The target was the 6-carboxytetrahydropterin synthase QueD from Ignisphaera aggregans.

Target sequence: MRYRVGVREYFSAAHRIENHQGPCRNLHGHTYIVDVEVESNSLSEMNMVIDIILLKKIARDAIEVLDHTYLNEVFRDKNVTSELIATYILERICTSLKALGITFLGIKVRIYESPTSWIEVEYP

Starting antibody Fv, numbered sequentially along each chain: VH: EVHLVESGGALVKPGGSLKLSCAASGFNFRAAILSWVRQTPDKRLEWVATIFFNKKEKYYPDSVKGQFTISRDNAKNTLYLQMSSLKSEDTAMYYCSILDPDDNTYWGQGTSVTVSS VL: DVLMTQTPLSLPVSLGDQASISCKSSQSLRYGGGGAYLEWYLQKPGQSPKLLVYKTSNNASGVPDRFSGSGSGTDFTLKISRVEAEDLGTYYCFQHLVEYRAFGGGTKLEIK

A model of the two together, with the target as the first chain:
């Protein structure tokens, strides 16, 4: 059996991309939709991959640091992209799961910039 | 290079209060989960608090719940432990420790708290 | 709370011997699809504890391959294949499971 549990969260933040073509050269506010998924081939003593309420707390904890921020200050000296943001969120979720002693087969983070465009990062 | 420096340990009378600090450098503090661990005179290790990224997610063992408060200041790269109603069994060396995203765990050198009349 | 019982409390060895330290938890540490998050630490006199093994069987950076961790469920073991003088000190197992975190009582590895 292979199980997946996912939650959807969102945050709003601003960023500026210098030397980027098109409208992203100036300061932009953006709402990000973030999907977080944990995969496992086994269940806990409570017959869950992870408690969904707990997974929501983990995802919100990782994302809330970014909410209502200027992302260029978070990612100093880097071109802020959805890939960098997704990796940042994934690393924090991974650290939280480790700190809680929750093992997993995989973690996915998907960030939507629009209803039709997204970037996904997976670990491993 | 990772540096953790605990401070604020003292000799305190029973019932007193004390606030410990842990100054951190050499790593991404905002990306770390932070804990306090104490070592009692008999060399037993006891976890006493953990704090996650958003400052609201905190965990304590029953032995210190309601007595200790962990907090973090991400702007100052500093971890705190507020201790109140101190008892003789709280006498210990207090260490801060961190877990970062790269599976590294680091410990400071500790600060000594003695609760004695 | 999860109780960790570590045995033996003291382990006298000669240099070059194999050593084995046991850690038992009061409930299963298995959660999810990987191994259990059970760690081993070594504390030398006058120093803070240092991580040797994480997630039951993974050696931390710089830890020699003579250290090996194993186990599952409630029973975990740390083995040292050939004890060297630098291995002497007190060993602790440590678990974390959701809101609970606990150390074992410690095993002093010493020359006899």
């Amino acid at each position: 059996m292979r199980y997946r549990v996912g939650v959807r969260e969102y945050f709003s933040a601003a960023h500026r991309i210098e030397n980027h073509q098109g409208p992203c050269r100036n300061l932009h506010g953006h709402t990000y939709i973030v999907d977080v998924e944990v995969e496992s081939n086994s269940l806990s003593e409570m017959n869950m991959v992870i408690d969904i309420i707990l997974l929501k707390k983990i995802a919100r904890d990782a994302i809330e640091v970014l909410d209502h921020t200027y992302l260029n200050e978070v990612f100093r000296d880097k071109n802020v992209t959805s890939e960098l943001i997704a990796t940042y969120i994934l690393e924090r979720i991974c650290t939280s799961l480790k700190a809680l002693g929750i093992t997993f087969l995989g973690i996915k983070v998907r960030i939507y910039e629009s209803p039709t465009s997204w970037i996904e990062v997976e670990y491993p | 290079e990772v540096h953790l420096v605990e401070s604020g340990g003292a000799l305190v009378k029973p019932g007193g209060s004390l606030k410990l600090s842990c100054a951190a450098s050499g790593f991404n503090f905002r990306a770390a989960i932070l804990s306090w661990v104490r070592q009692t005179p008999d060399k037993r290790l006891e976890w006493v608090a953990t704090i996650f990224f958003n400052k609201k997610e905190k965990y304590y063992p029953d032995s210190v719940k309601g007595q200790f408060t962990i907090s973090r200041d991400n702007a100052k790269n500093t971890l705190y432990l507020q201790m109140s109603s101190l008892k003789s069994e709280d006498t210990a060396m207090y260490y801060c420790s961190i877990l970062d995203p790269d599976d590294n765990t680091y410990w400071g050198q500790g600060t000594s708290v003695t609760v004695s009349s | 709370d999860v109780l960790m019982t570590q045995t033996p409390l003291s382990l006298p060895v000669s240099l070059g011997d194999q050593a084995s330290i046991s850690c038992k938890s009061s409930q299963s540490l298995r959660y999810g699809g990987g191994g259990a998050y059970l760690e081993w630490y070594l504390q030398k006199p006058g120093q803070s504890p240092k991580l040797l093994v994480y997630k039951t069987s993974n050696n931390a950076s710089g830890v020699p391959d003579r250290f090996s961790g194993s186990g599952s469920g409630t029973d975990f073991t740390l083995k040292i294949s050939r004890v060297e003088a630098e291995d002497l000190g007190t060993y602790y197992c440590f678990q974390h499971l959701v809101e609970y975190r606990a150390f074992g009582g410690g095993t002093k590895l010493e020359i006899k």

All structures, and whether each mutation helped or hurt binding, were computed predictions that no measurement confirmed.

## Candidate 1: heavy I33V

Heavy I33V, in CDR-H1, ranked lower than the starting design, which remained the incumbent. Isoleucine had rested against target Thr95, Ser96 and Ala99, whereas the valine variant could not be placed reliably. Valine is one carbon shorter and may have filled the space against this helix less well.

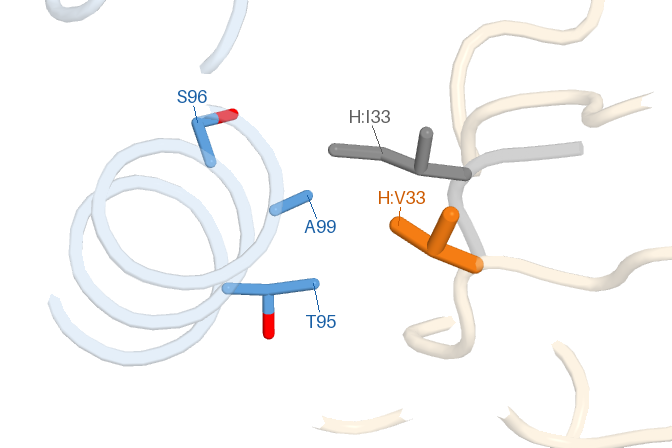
Heavy I33V near target Thr95, Ser96 and Ala99, with the old side chain gray, the new one orange and target residues blue. The close-ups each come from a single predicted structure, whose polar contacts are dashed; the text follows the consensus of the predictions, so the two can differ.

## Candidate 2: heavy Y59K

Heavy Y59K, in CDR-H2, was predicted to weaken binding greatly and was dropped. The tyrosine had lain against target Leu100, and no dependable complex emerged with lysine. A flexible, charged side chain was probably a poor substitute for a ring beside this hydrophobic residue.

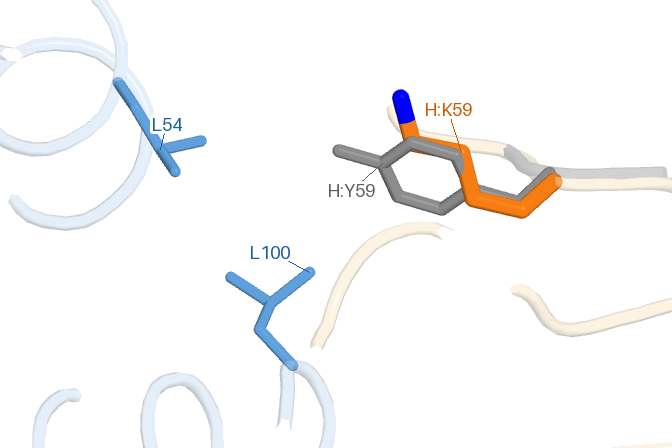
Heavy Y59K overlaid on the incumbent's pose, with target Leu54 and Leu100.

## Candidate 3: heavy D100Y

In CDR-H3, heavy D100Y was expected to hurt, so aspartate stayed. It had made no consistent contact with the target, and the variant's placement was uncertain. The contacts therefore did not explain the result.

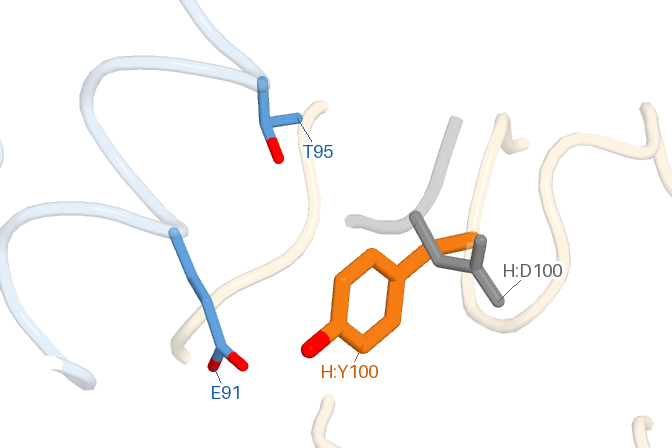
Heavy D100Y overlaid on the incumbent's pose, with target Glu91 and Thr95.

## Candidate 4: heavy E57K

The charge reversal heavy E57K, in CDR-H2, ranked far lower than the incumbent and was discarded. Glutamate had formed a salt bridge with target Lys57. The new contacts could not be assigned, but the mutation plausibly turned that attraction into repulsion between two lysines.

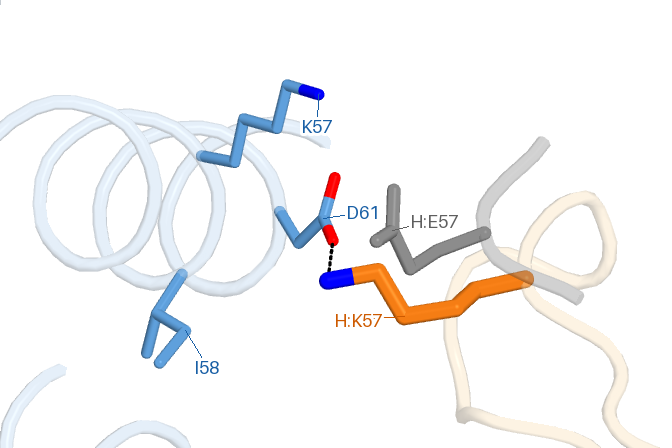
Heavy E57K with target Lys57, Ile58 and Asp61.

## Candidate 5: light Y37W

Light Y37W, in CDR-L1, was predicted to weaken binding and was not kept. Tyrosine had packed against target Lys98 and the loop residues Gly101, Ile102 and Thr103. The variant's geometry was unresolved, although the bulkier indole may have fitted this surface less well.

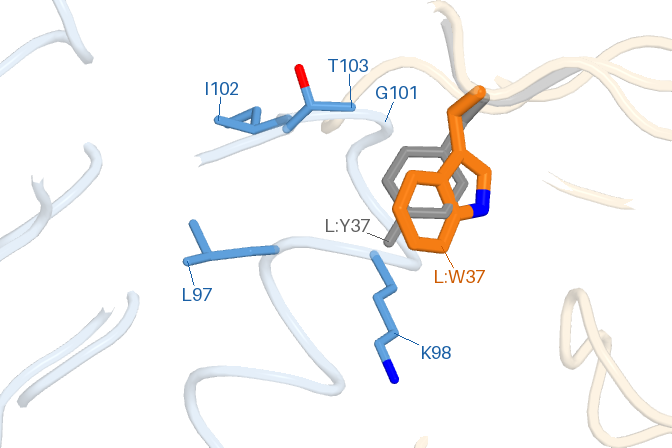
Light Y37W overlaid on the incumbent's pose, near target Lys98, Gly101, Ile102 and Thr103.

## Candidate 6: heavy F53H

Heavy F53H, in CDR-H2, was expected to hurt substantially, and the incumbent stood. Phenylalanine had contacted target Asp61, Arg92 and Thr95, spanning two helical segments. Histidine gave no trustworthy model, and its smaller, more polar ring may have been unable to reproduce that packing.

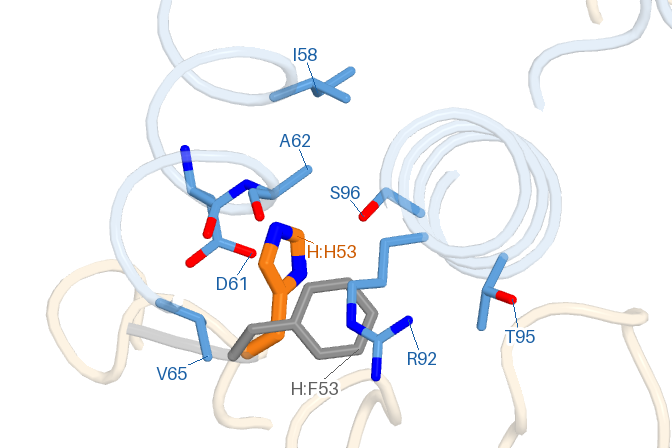
Heavy F53H overlaid on the incumbent's pose, near target Asp61, Val65, Arg92 and Thr95.

## Candidate 7: heavy D103G

With heavy D103G in CDR-H3, the design ranked far lower and was set aside. Aspartate had both packed against target Lys98 and paired with its charge. The variant had no reliable placement, but glycine lacks a side chain, so loss of these interactions was a likely cause.

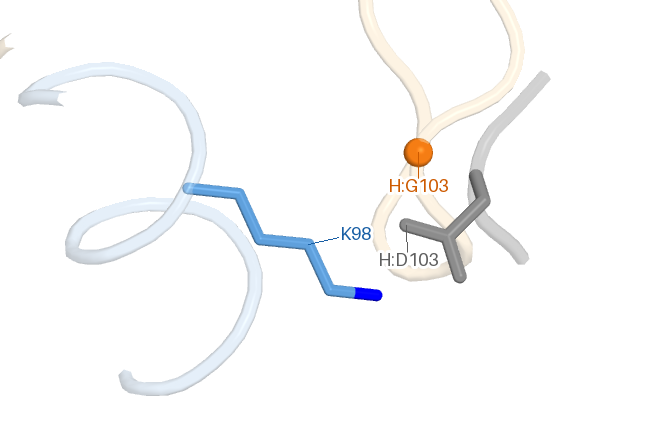
Heavy D103G overlaid on the incumbent's pose, with target Lys98.

## Candidate 8: light Y37L

Light Y37L was predicted to weaken binding sharply, leaving the starting design as the incumbent. Whether leucine retained any of tyrosine's contacts with target Lys98 and Gly101 through Thr103 could not be determined. Because tryptophan had cost less, this surface appeared to prefer a flat aromatic ring, best at about tyrosine's size.

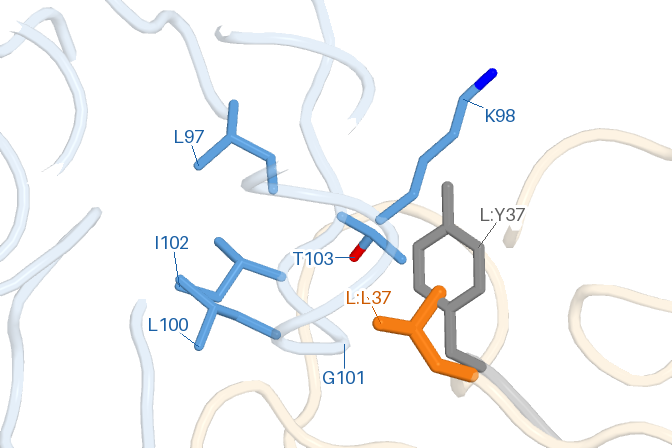
Light Y37L overlaid on the incumbent's pose, near target Lys98, Gly101, Ile102 and Thr103.

## Candidate 9: heavy E57V

Heavy E57V was predicted to strengthen binding and became the incumbent. The salt bridge to target Lys57 gave way to valine packing against both Lys57 and Asp61 of the target, while heavy Asn54 lost a side-chain hydrogen bond to that aspartate.

Charged residues also offer carbon atoms for packing, and exposed salt bridges often contribute little because water competes for them. Together with E57K, this suggested that the salt bridge could be traded for compact nonpolar contact, but not for a long, positive side chain.

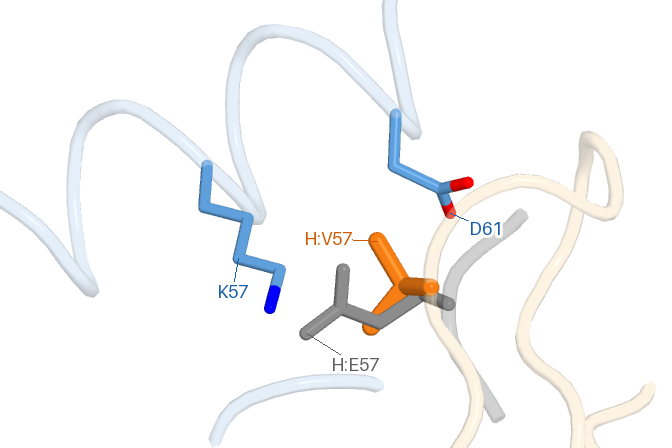
Heavy E57V with target Lys57 and Asp61.

## Candidate 10: heavy F53I

Heavy F53I ranked far lower than the new incumbent and was rejected. In that incumbent, phenylalanine lay against target Asp61, Arg92 and Thr95, and its backbone hydrogen-bonded to Asp61. Isoleucine's contacts were uncertain, but its shorter, branched shape probably could not cover the same surface.

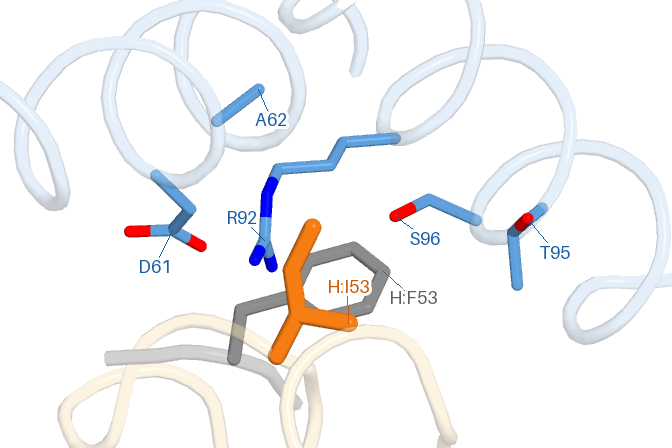
Heavy F53I near target Asp61, Arg92, Thr95 and Ser96.

## Candidate 11: heavy F53L

Heavy F53L was also expected to hurt considerably, so phenylalanine was retained. No credible arrangement replaced the ring's contacts with target Asp61, Arg92 and Thr95. With histidine, isoleucine and leucine all strongly disfavored, the site seemed to require a large nonpolar ring, as neither aromaticity nor hydrophobicity alone had sufficed.

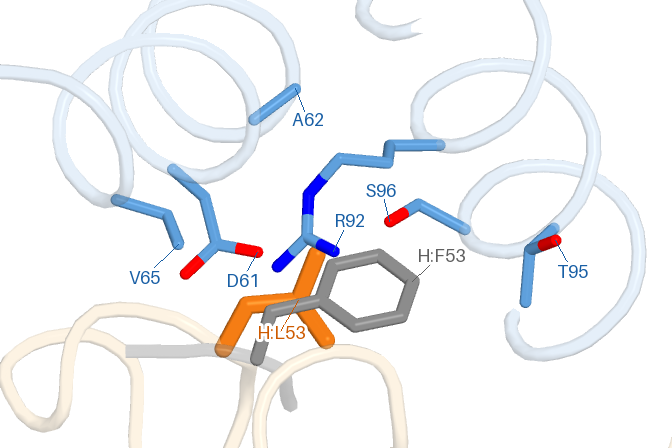
Heavy F53L near target Asp61, Val65, Arg92 and Thr95.

## Candidate 12: heavy N54S

Heavy N54S, in CDR-H2, was expected to help and joined E57V in the incumbent. Asparagine had packed against target Asp61, bonded to it through the backbone, and directed a side-chain hydrogen bond to target Glu64. Serine kept both Asp61 contacts, added a side-chain hydrogen bond to it, and rested against Glu64 instead of bonding to it.

The short hydroxyl side chain may have been better placed to meet the Asp61 carboxylate. Elsewhere, light Arg30 lost its hydrogen bond to the backbone of target Leu43.

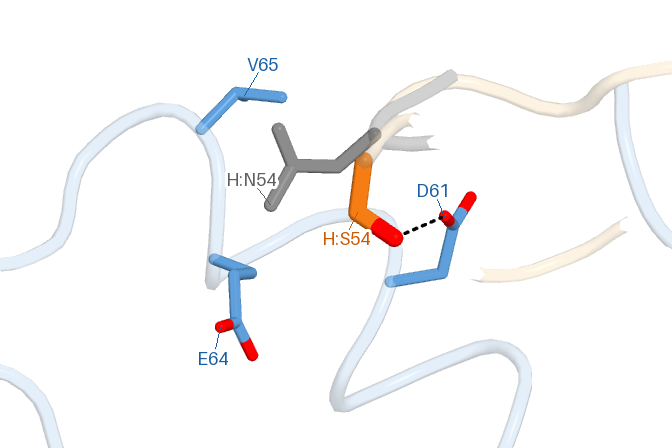
Heavy N54S with target Asp61, Glu64 and Val65.

## Candidate 13: heavy F52N

Heavy F52N, in CDR-H2, was predicted to weaken binding markedly and was not carried forward. The ring had covered target Ser96 and Leu100, and the asparagine variant could not be positioned with confidence. A small polar amide presumably offered the leucine too little nonpolar surface.

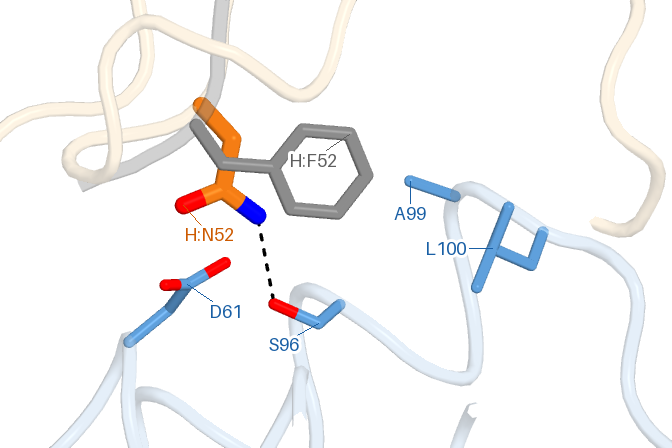
Heavy F52N with target Asp61, Ser96, Ala99 and Leu100.

## Candidate 14: heavy P101F

Heavy P101F, in CDR-H3, ranked higher than the incumbent and was adopted. Proline had touched only target Lys98. Phenylalanine reached target Glu91, Cys94 and Tyr123, and its backbone hydrogen-bonded to target Thr95 and Lys98. Heavy Phe52 gained packing against target Ala99, and heavy Leu99 against target Lys98 and Ala99, while heavy Asp102 lost its packing and salt bridge with that lysine.

The ring probably supplied additional buried surface, and removing proline may also have let the loop settle differently. This candidate did not separate the two effects.

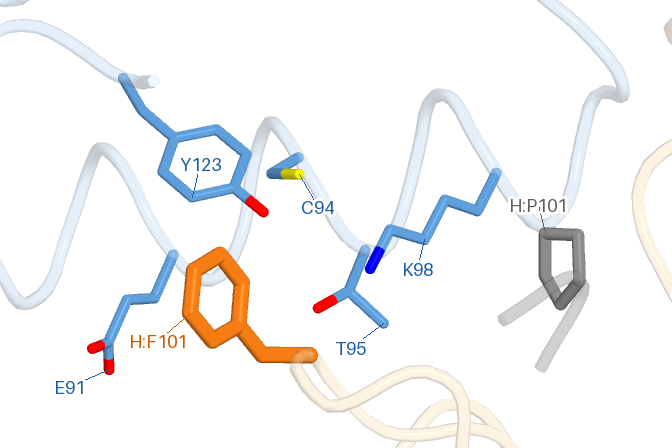
Heavy P101F with the previous binder overlaid on the new pose, showing target Glu91, Cys94, Thr95, Lys98 and Tyr123.

## Resulting design and target preferences

The best design carried heavy E57V, N54S and P101F. It ranked far higher than the starting design, and its interface was modelled with confidence.

Final sequence: VH: EVHLVESGGALVKPGGSLKLSCAASGFNFRAAILSWVRQTPDKRLEWVATIFFSKKVKYYPDSVKGQFTISRDNAKNTLYLQMSSLKSEDTAMYYCSILDFDDNTYWGQGTSVTVSS VL: DVLMTQTPLSLPVSLGDQASISCKSSQSLRYGGGGAYLEWYLQKPGQSPKLLVYKTSNNASGVPDRFSGSGSGTDFTLKISRVEAEDLGTYYCFQHLVEYRAFGGGTKLEIK

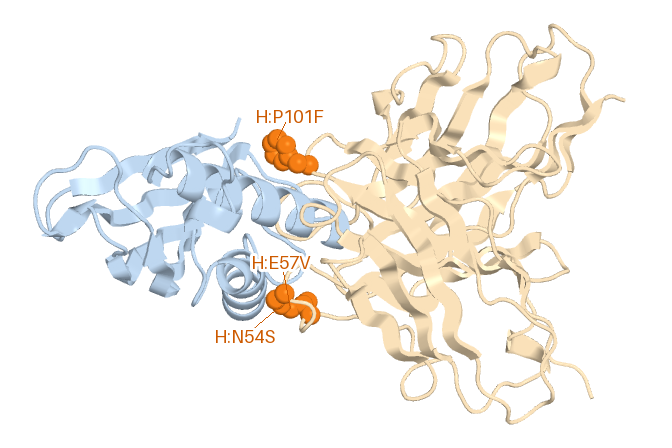
The whole final complex, with the target pale blue, the binder pale orange and the side chains changed from the start as orange spheres.

The predictions favored a heavy chain that packed closely against the target's helices. Phenylalanine was preferred at heavy 52, over target Ser96, Ala99 and Leu100; at heavy 53, against target Asp61, Arg92 and Thr95; and at heavy 101, beside target Glu91, Cys94 and Tyr123. Heavy Ile33 and Leu99 added aliphatic contact around target Ala99.

Near the target's charged residues, the preferred chemistry depended on position: a compact nonpolar side chain at heavy 57 against target Lys57, a small hydrogen-bond donor at heavy 54 for target Asp61, and an acid at heavy 103 for target Lys98. Heavy Lys56 paired with target Glu64 but was never varied.

On the light chain, tyrosine was favored at position 37, against target Gly101 and Thr103. Light His96, Val98 and Arg101, also untested, hydrogen-bonded to the target backbone at Ala99 or Leu100. The initial contacts of light residues 30 to 35 were absent from the final model.

The predictions argued against replacing the rings at heavy 52, heavy 53 or light 37, trimming heavy Ile33 or Asp103, and placing lysine at heavy 57. Lysine at heavy 59 and tyrosine at heavy 100 were also disfavored, although neither position made a steady contact in the final complex.